User: The target is an NAD(+) ADP-ribosyltransferase from Rotaria, possibly a single domain of it.

Target sequence: MLGNVHVYCENNHVFDCMLNQTNVENNNNKFYLMQLLKGNDCKKYYVWLRWGRVGYNEQNNLEHFGCDLDEAKRFFCQKFSDKTKNDFYYRHTFTKYPGKYDYVQLDYNPSNECTFQDGLLS

Starting minibinder sequence: MDEFVREYMRLHERLASSIIKAIKAEKREFDELLYLFASSPNTVEINIVFSAKQFTPENIEIAKRIYRKIKEEFKDENLRFNLHVRASSQ

Modelled complex:
Amino acid sequence: MLGNVHVYCENNHVFDCMLNQTNVENNNNKFYLMQLLKGNDCKKYYVWLRWGRVGYNEQNNLEHFGCDLDEAKRFFCQKFSDKTKNDFYYRHTFTKYPGKYDYVQLDYNPSNECTFQDGLLS
Amino acid sequence: MDEFVREYMRLHERLASSIIKAIKAEKREFDELLYLFASSPNTVEINIVFSAKQFTPENIEIAKRIYRKIKEEFKDENLRFNLHVRASSQ
């Protein structure tokens, strides 16, 4: 059992994203990770945020939304917009803005991905 | 309240740490990013994202080796693991 929560999905949107900001001049690599979490057997929602510099101790925050999915989604999407100036639902046409985070696009194009699935129980 | 999510957070840290250790054991300099999440109560999606120049058959085979090591290490956890080896769009 992977614990009591998993990442929320709806309409082919996985509410999980990796944002990063690389400053080549300073050899600085910052990350900002966001996950909207849903209780496995209940209507409890959370947004888990993790951030820092790659290779250093990270900080995190867990926001609670009780059963209010709409507020959790609004918070998640607002954070995406604040960090990137892009709309989460239109991230497939993402634009990098100066001074903002970049989005690590998970490209589901088969030519850019190799997927290996675990079998069922052994 | 935080206890409800705490086990997910701890397992996530254990998995990430084990994968990073396995990557370092390959004794190659990768520019990869590790991205993992639970897609269901018992399924973990492991994403190893290489730069375009490092998205090569050799590095894909290395990622598969790491994947097999992780499945063996966590075999008693009753978890299903899916590996995605991806190229960064950057």

Expert: All the structures and binding effects discussed here come from a prediction model, and none is a laboratory measurement.

User: Would replacing the binder's Val5 to Phe and Leu11 to Ile be predicted to mature affinity?

Expert: No, predicted affinity erodes, so the starting sequence remains the working design. In the binder's first helix, Val5 sits against the target's Val5, Tyr46 and Leu62, and Leu11 against its Leu2. The variant cannot be placed reliably on the target. Phenylalanine may crowd a site sized for valine, but either replacement could be responsible.

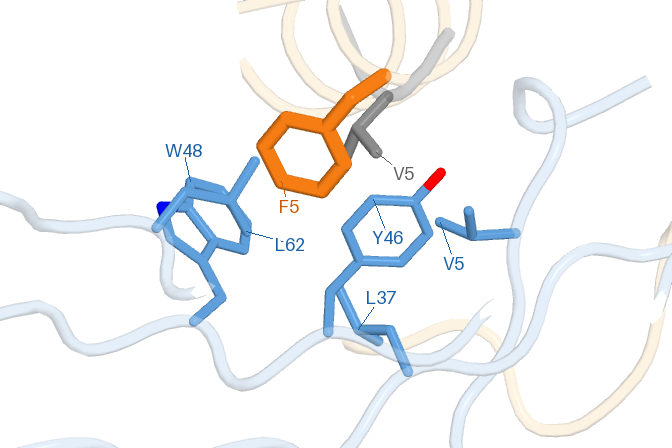
Val5 to Phe near the target's Val5, Tyr46 and Leu62, with the old side chain gray, the new one orange and target residues blue. Dashes in these pictures mark polar contacts in a single prediction; a bond that most other predictions lack is treated as absent in the text.

User: With Leu83 to Lys, Ser89 to Gly and Gln90 to Ser, is predicted binding increased, decreased or unchanged?

Expert: About unchanged, and none is kept. Leu83, in the binder's third strand, pairs backbones with the target's Phe116 and rests against it. Lysine does neither, and the altered tail releases the target's Asp102. These losses do not explain the level result.

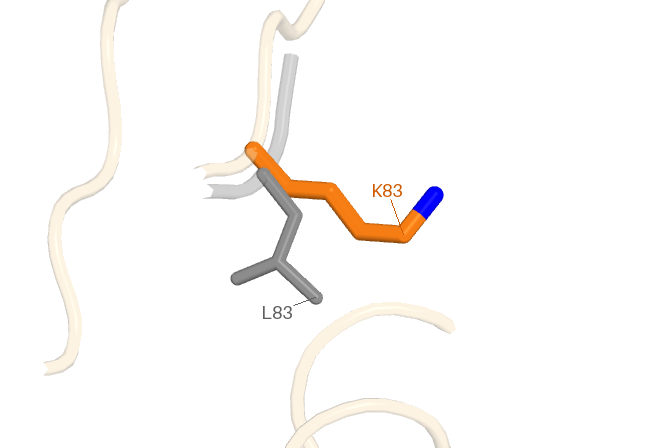
Leu83 to Lys, with the old binder overlaid on the new pose and no target residue close enough to draw.

User: Are Phe4 to Asp and Tyr35 to His likely to make the binder stickier?

Expert: Yes, it is predicted to be stickier, and both join the working design. In the first helix, Asp4 gives up phenylalanine's broad contacts but hydrogen bonds to the target's Asn4, while the binder's Asp2 gains a salt bridge to the target's Lys44. In the first strand, His35 loses the target's Cys17 but still hydrogen bonds to its Asp16 and touches its Met18 and Leu106. Acidity near that lysine may help, though neither replacement is tested alone.

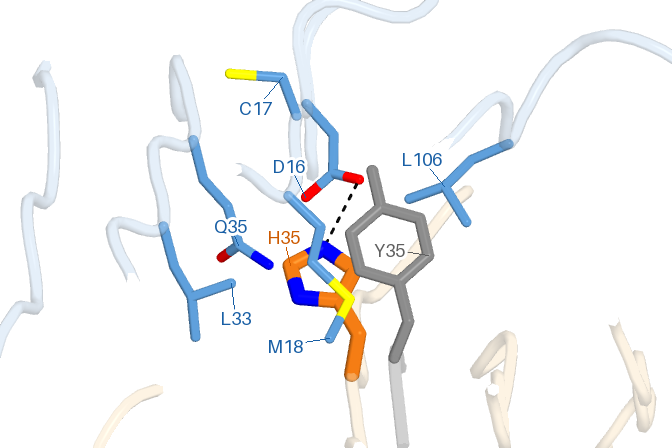
Tyr35 to His beside the target's Asp16, Cys17, Met18 and Leu106.

User: Is a variant with Asn42 to Asp, Asn47 to Tyr and Tyr67 to Lys predicted to improve on the working design?

Expert: Yes, it is a predicted improvement, and all three carry forward. Lys67, in the second helix, keeps a hydrogen bond to the target's Phe116 backbone and forms a salt bridge with its Asp118. Tyr47, in the second strand, adds a hydrogen bond to the target's Leu106 backbone. Loop position 42 stays out of contact. Charge pairing is a plausible contributor.

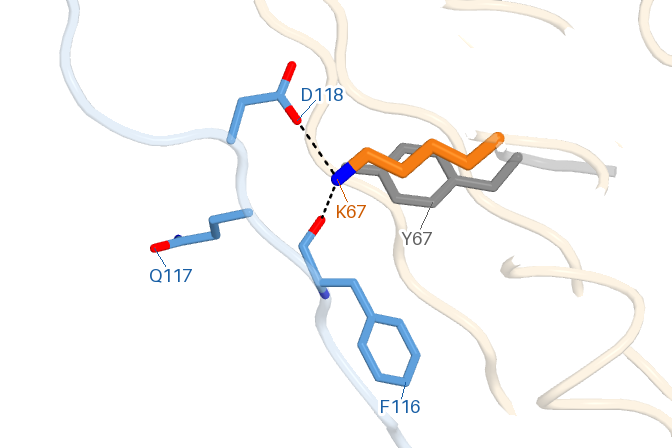
Tyr67 to Lys beside the target's Phe116, Gln117 and Asp118.

User: Are Phe37 to Tyr, Glu77 to Leu and Ser88 to Lys favourable for binding?

Expert: They are predicted to be favourable together, and are kept. Tyr37, in the first strand, covers the target's Val7, Val14 and Asp16 as phenylalanine does. Leu77 retains a backbone hydrogen bond with the target's Met1, and position 88 has no lasting contact either way. Nothing here accounts for the gain.

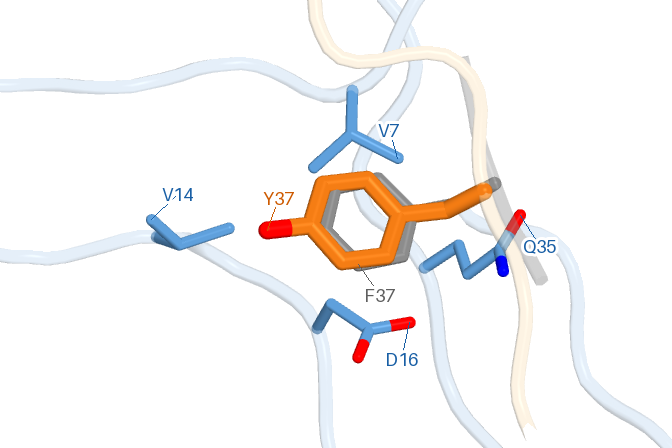
Phe37 to Tyr near the target's Val7, Val14 and Asp16.

User: Would Ala38 to Phe with Leu83 to Phe count as affinity maturation?

Expert: No, modelled affinity falls, and both are dropped. Each strand position keeps its backbone pairing, 38 with the target's Val7 and 83 with its Phe116. However, the binder repositions, and its Tyr8 and Val44 lose the target's Leu2. The extra bulk may disturb the fit.

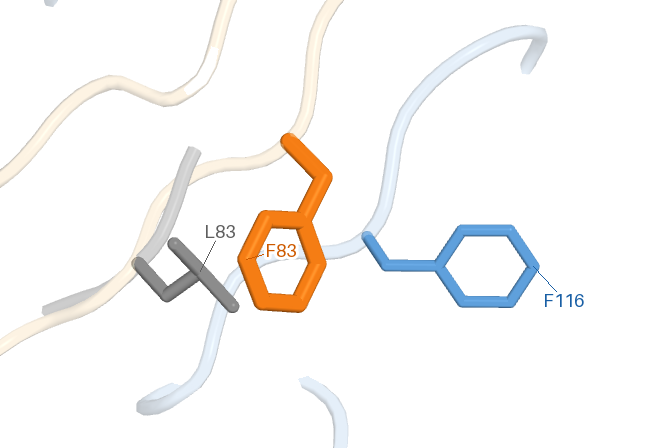
Leu83 to Phe beside the target's Phe116, with the old binder overlaid on the new pose.

User: How would you classify the effect of His35 to Arg, Ser39 to His and Leu79 to Val?

Expert: Predicted binding decreases, so the working design stands. Arg35 forms a salt bridge with the target's Asp16, and His39 reaches its Val7 and Tyr108. But loop residue Val79 loses leucine's hold on the target's Met1 and Leu2, and as the binder moves, its Tyr37 leaves the target's Val7 and Val14. The lost nonpolar contacts may outweigh the new charge pair.

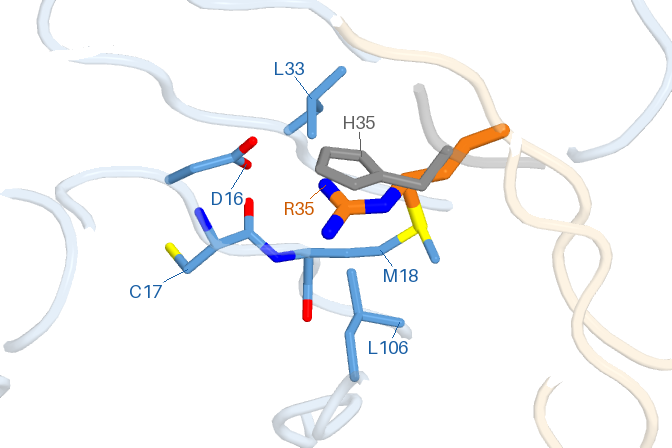
His35 to Arg near the target's Asp16, Met18 and Leu33, with the old binder overlaid on the new pose.

User: Is the binder likely to be stickier with Asp4 to Glu and Ser39 to Ile?

Expert: No, it is predicted to be far less sticky, and neither is adopted. The longer Glu4 reaches the target's Lys44 and Tyr46. Ile39, in the first strand, only grazes the target's His6, while the neighbouring Ala38 loses its contact there. A branched side chain may unsettle this strand, but the contacts hardly explain so large a drop.

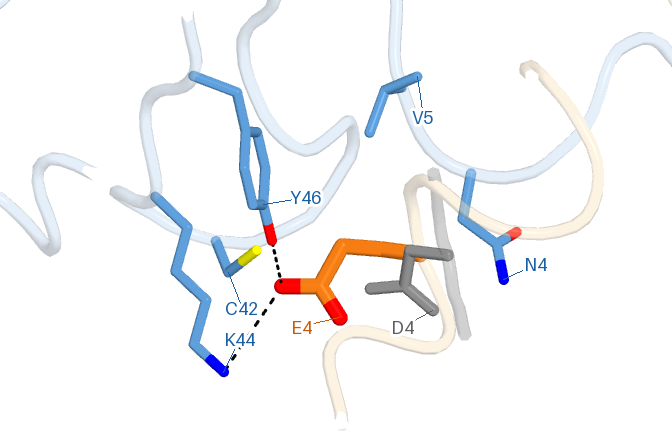
Asp4 to Glu near the target's Asn4, Lys44 and Tyr46.

User: Do Lys64 to Asn, Asn78 to Ala and Ser89 to Thr improve on the working design?

Expert: No, they are a large predicted setback and are discarded. Lys64, in the second helix, lies against the target's Phe116, which the shorter asparagine misses. Loop positions 78 and 89 make no lasting contact before or after. The binder also shifts, and its Phe55 leaves the target's Asn112 and Glu113. The cause cannot be pinned to one replacement.

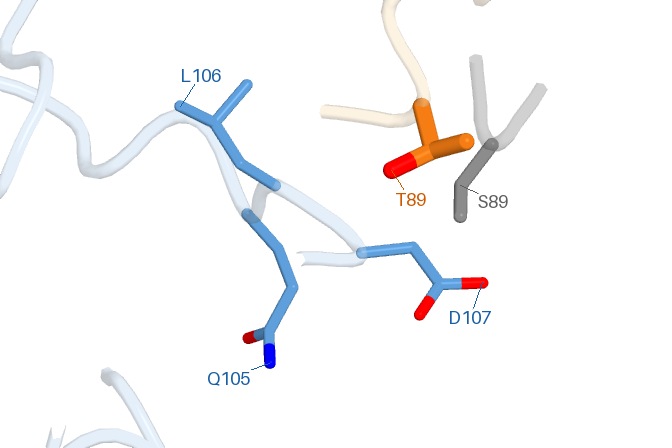
Ser89 to Thr near the target's Gln105, Leu106 and Asp107.

User: Is the combination of Asp4 to Glu, Glu32 to Ala and Leu83 to Phe favourable?

Expert: It is predicted to be neutral, and the working design stays. Glu4 again bridges to the target's Lys44, while Ala32, in the first strand, just brushes its Val54. Phe83 touches the target's Phe116 but loses the backbone pairing, and the binder settles differently. Gains and losses may cancel.

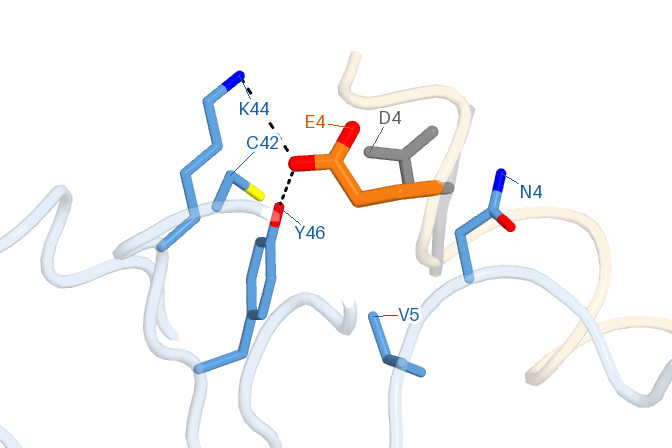
Asp4 to Glu with the target's Asn4, Val5, Lys44 and Tyr46.

User: Would Ser39 to Ile and Asn78 to Gly mature affinity?

Expert: No, predicted affinity erodes sharply, and both are rejected. Ile39 now meets the target's Leu2, but the binder's Tyr8 loses that residue, and its His35 loses the hydrogen bond to the target's Asp16. Gly78 stays clear of the target. Both variants with Ile39 fare much worse, which casts suspicion on it without isolating it.

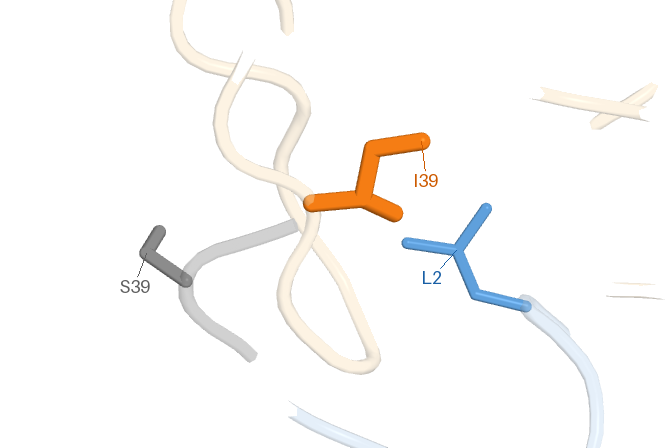
Ser39 to Ile beside the target's Leu2, with the old binder overlaid on the new pose.

User: With Asn78 to Gly and Leu83 to Phe, does binding rise, fall or hold?

Expert: It is predicted to fall, so neither stays. Phe83 loses its hold on the target's Phe116, as does the binder's Ile60, and the binder's Phe55 leaves the target's Asn112 and Glu113. Position 78 still touches nothing, so any effect it has is presumably through the shape of the binder's loop.

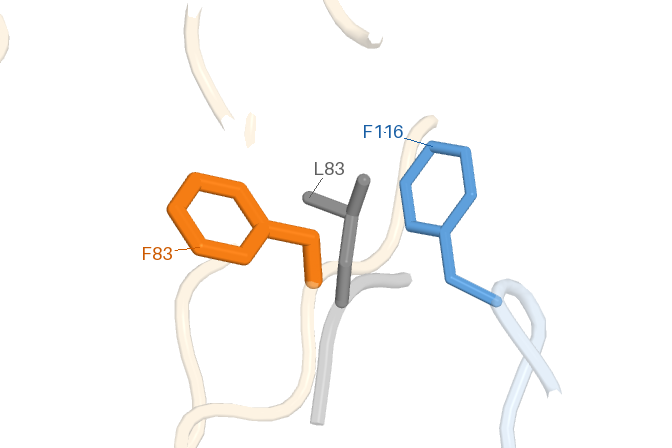
Leu83 to Phe with the target's Phe116.

User: Are Leu11 to Phe, Leu79 to Phe and Leu83 to Val likely to add stickiness?

Expert: No, the variant is expected to be less sticky and is set aside. Both phenylalanines touch the target's Leu2, and Val83 preserves the contacts with its Phe116. However, position 79 loses the target's Met1, as does the backbone of the binder's Leu77. Leucine may fit this end of the target better than a rigid ring.

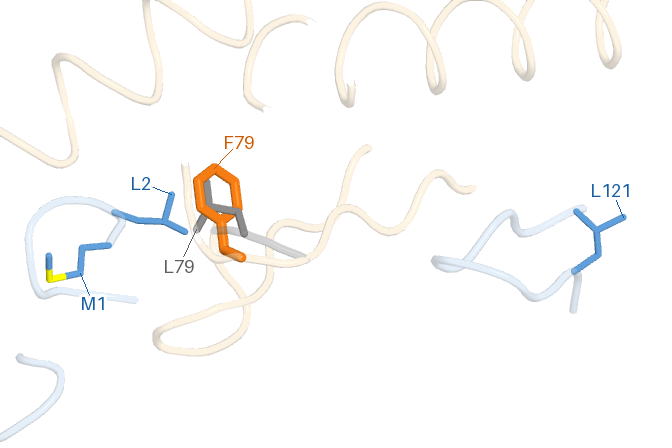
Leu79 to Phe near the target's Met1, Leu2 and Leu121.

User: Would Phe55 to Tyr, Leu79 to Ile and Leu83 to Phe be an improvement?

Expert: No, they are predicted to be far worse, and none is retained. The binder sits differently, with loop residue Tyr55 moving from the target's Asn112 and Glu113 to its Phe116. Ile79 leaves the target's Met1 and Leu2, and Phe83 loses its backbone pairing. Several anchors loosen together, which may explain the size of the drop.

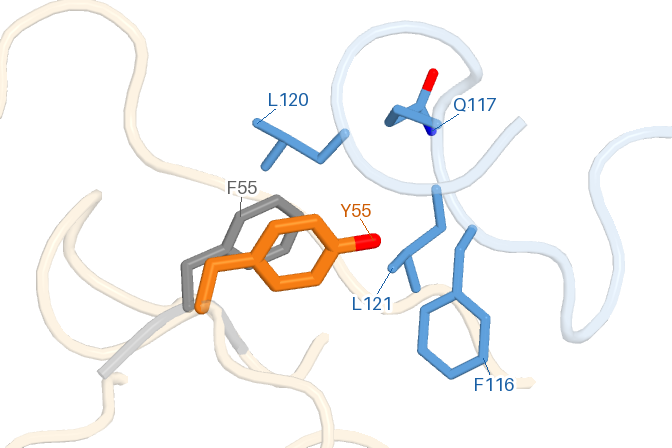
Phe55 to Tyr near the target's Phe116, Gln117 and Leu120, with the old binder overlaid on the new pose.

User: Is Asp4 to Glu with Arg86 to Leu favourable for binding?

Expert: Yes, the pair is predicted to be favourable and enters the working design. Glu4 forms a backbone hydrogen bond with the target's Asn4 and a salt bridge with its Lys44. Leu86, in the third strand, gives up arginine's salt bridge to the target's Glu113 but still lies against that residue and Leu106. A nonpolar side chain may suit that surface. Glu4 also appears in a neutral and a much poorer variant, so its salt bridge is no guarantee.

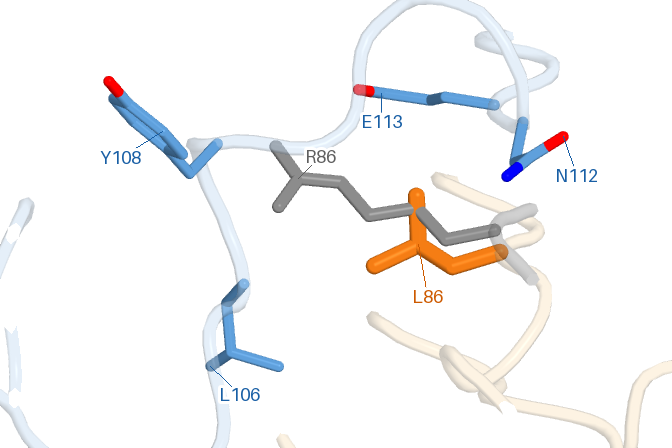
Arg86 to Leu near the target's Leu106, Tyr108 and Glu113.

User: Would Arg10 to Glu, Leu36 to Ala and Leu86 to Arg mature affinity?

Expert: No, computed affinity declines, and the working design is unchanged. Arg86 regains the salt bridge to the target's Glu113, but Ala36, in the first strand, loses a backbone hydrogen bond to its Gln35. Helix position 10 stays out of contact. The result fits a preference for leucine at 86, although trimming Leu36 could also explain it.

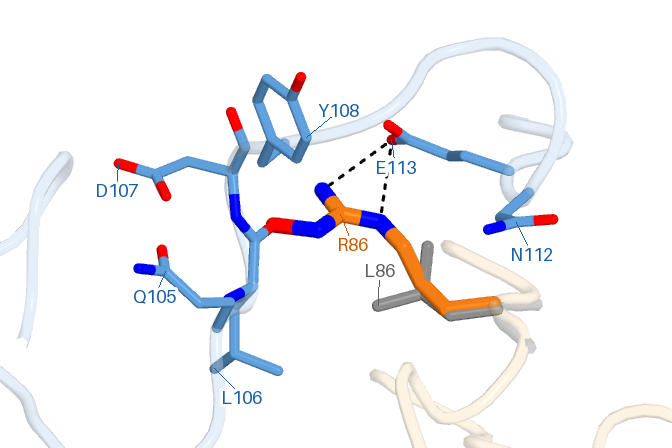
Leu86 to Arg near the target's Leu106 and Glu113.

User: Is binding increased, decreased or unchanged by Ala38 to Phe and Asn78 to Gly?

Expert: Decreased in the prediction, and both are left out. Phe38 keeps alanine's contacts with the target's His6 and Val7, and Gly78 makes none. As with the earlier Phe38 variant, the binder's Tyr8 and Val44 lose the target's Leu2, and its Glu7 loses the target's Gly3. The repetition suggests that the ring displaces the start of the target chain.

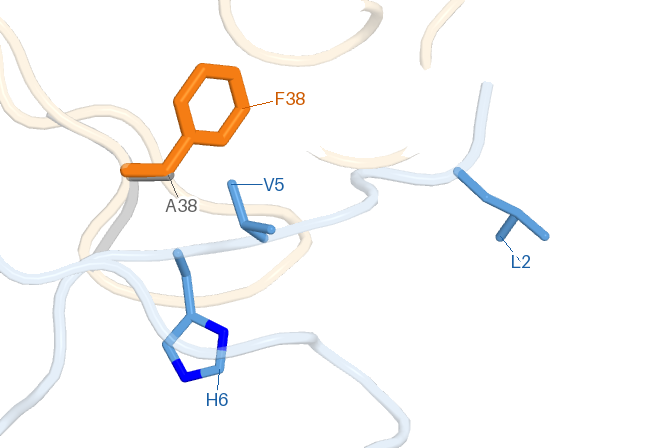
Ala38 to Phe near the target's Leu2, Val5 and His6.

User: Which design comes out best, and what does this target want from a binder?

Expert: The best is the working design from the step combining Asp4 to Glu with Arg86 to Leu. It is predicted to bind far better than the start, with a confidently modelled interface.

Final sequence: MDEEVREYMRLHERLASSIIKAIKAEKREFDELLHLYASSPDTVEIYIVFSAKQFTPENIEIAKRIKRKIKEEFKDLNLRFNLHVLAKSQ

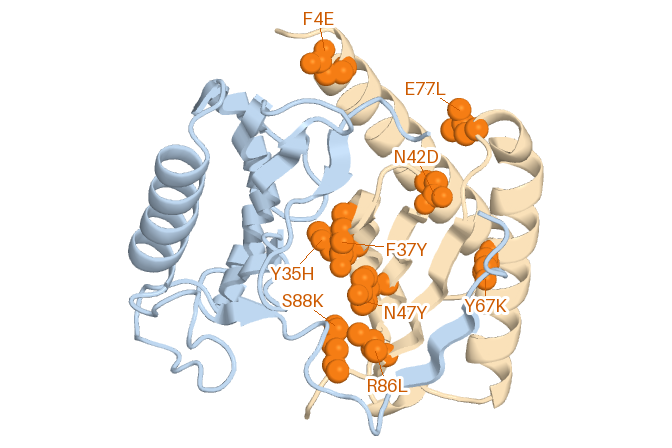
The final complex, with the target pale blue, the binder pale orange and side chains that differ from the start as orange spheres.

The predictions favor a binder whose third strand pairs through backbone hydrogen bonds at 81, 83, 85 and 87 with the target's Asn112 to Asp118 stretch. The binder's Ile60, Lys64 and Leu83 surround the target's Phe116, and its Leu86 covers the target's Leu106. On the other side, the binder's Val5, Tyr8, Met9 and His12 meet the target's patch around Tyr46, Trp48 and Leu62, while its Tyr8, Leu11, Val44 and Leu79 hold the target's Leu2.

They also favor acidic binder residues at 2 and 4 facing the target's Lys44, lysines at 67 and 71 facing its Asp118, histidine at 35 bonding to its Asp16, and an aromatic ring at 37 over its Val7 and Val14.

The predictions discourage bulk at binder positions 38 and 39 and replacing Asn78 or Leu79, and no variant that replaces Leu83 improves. Because replacements always come in groups, these preferences are inferences. An added salt bridge does not ensure a predicted gain, particularly when existing nonpolar contacts are lost.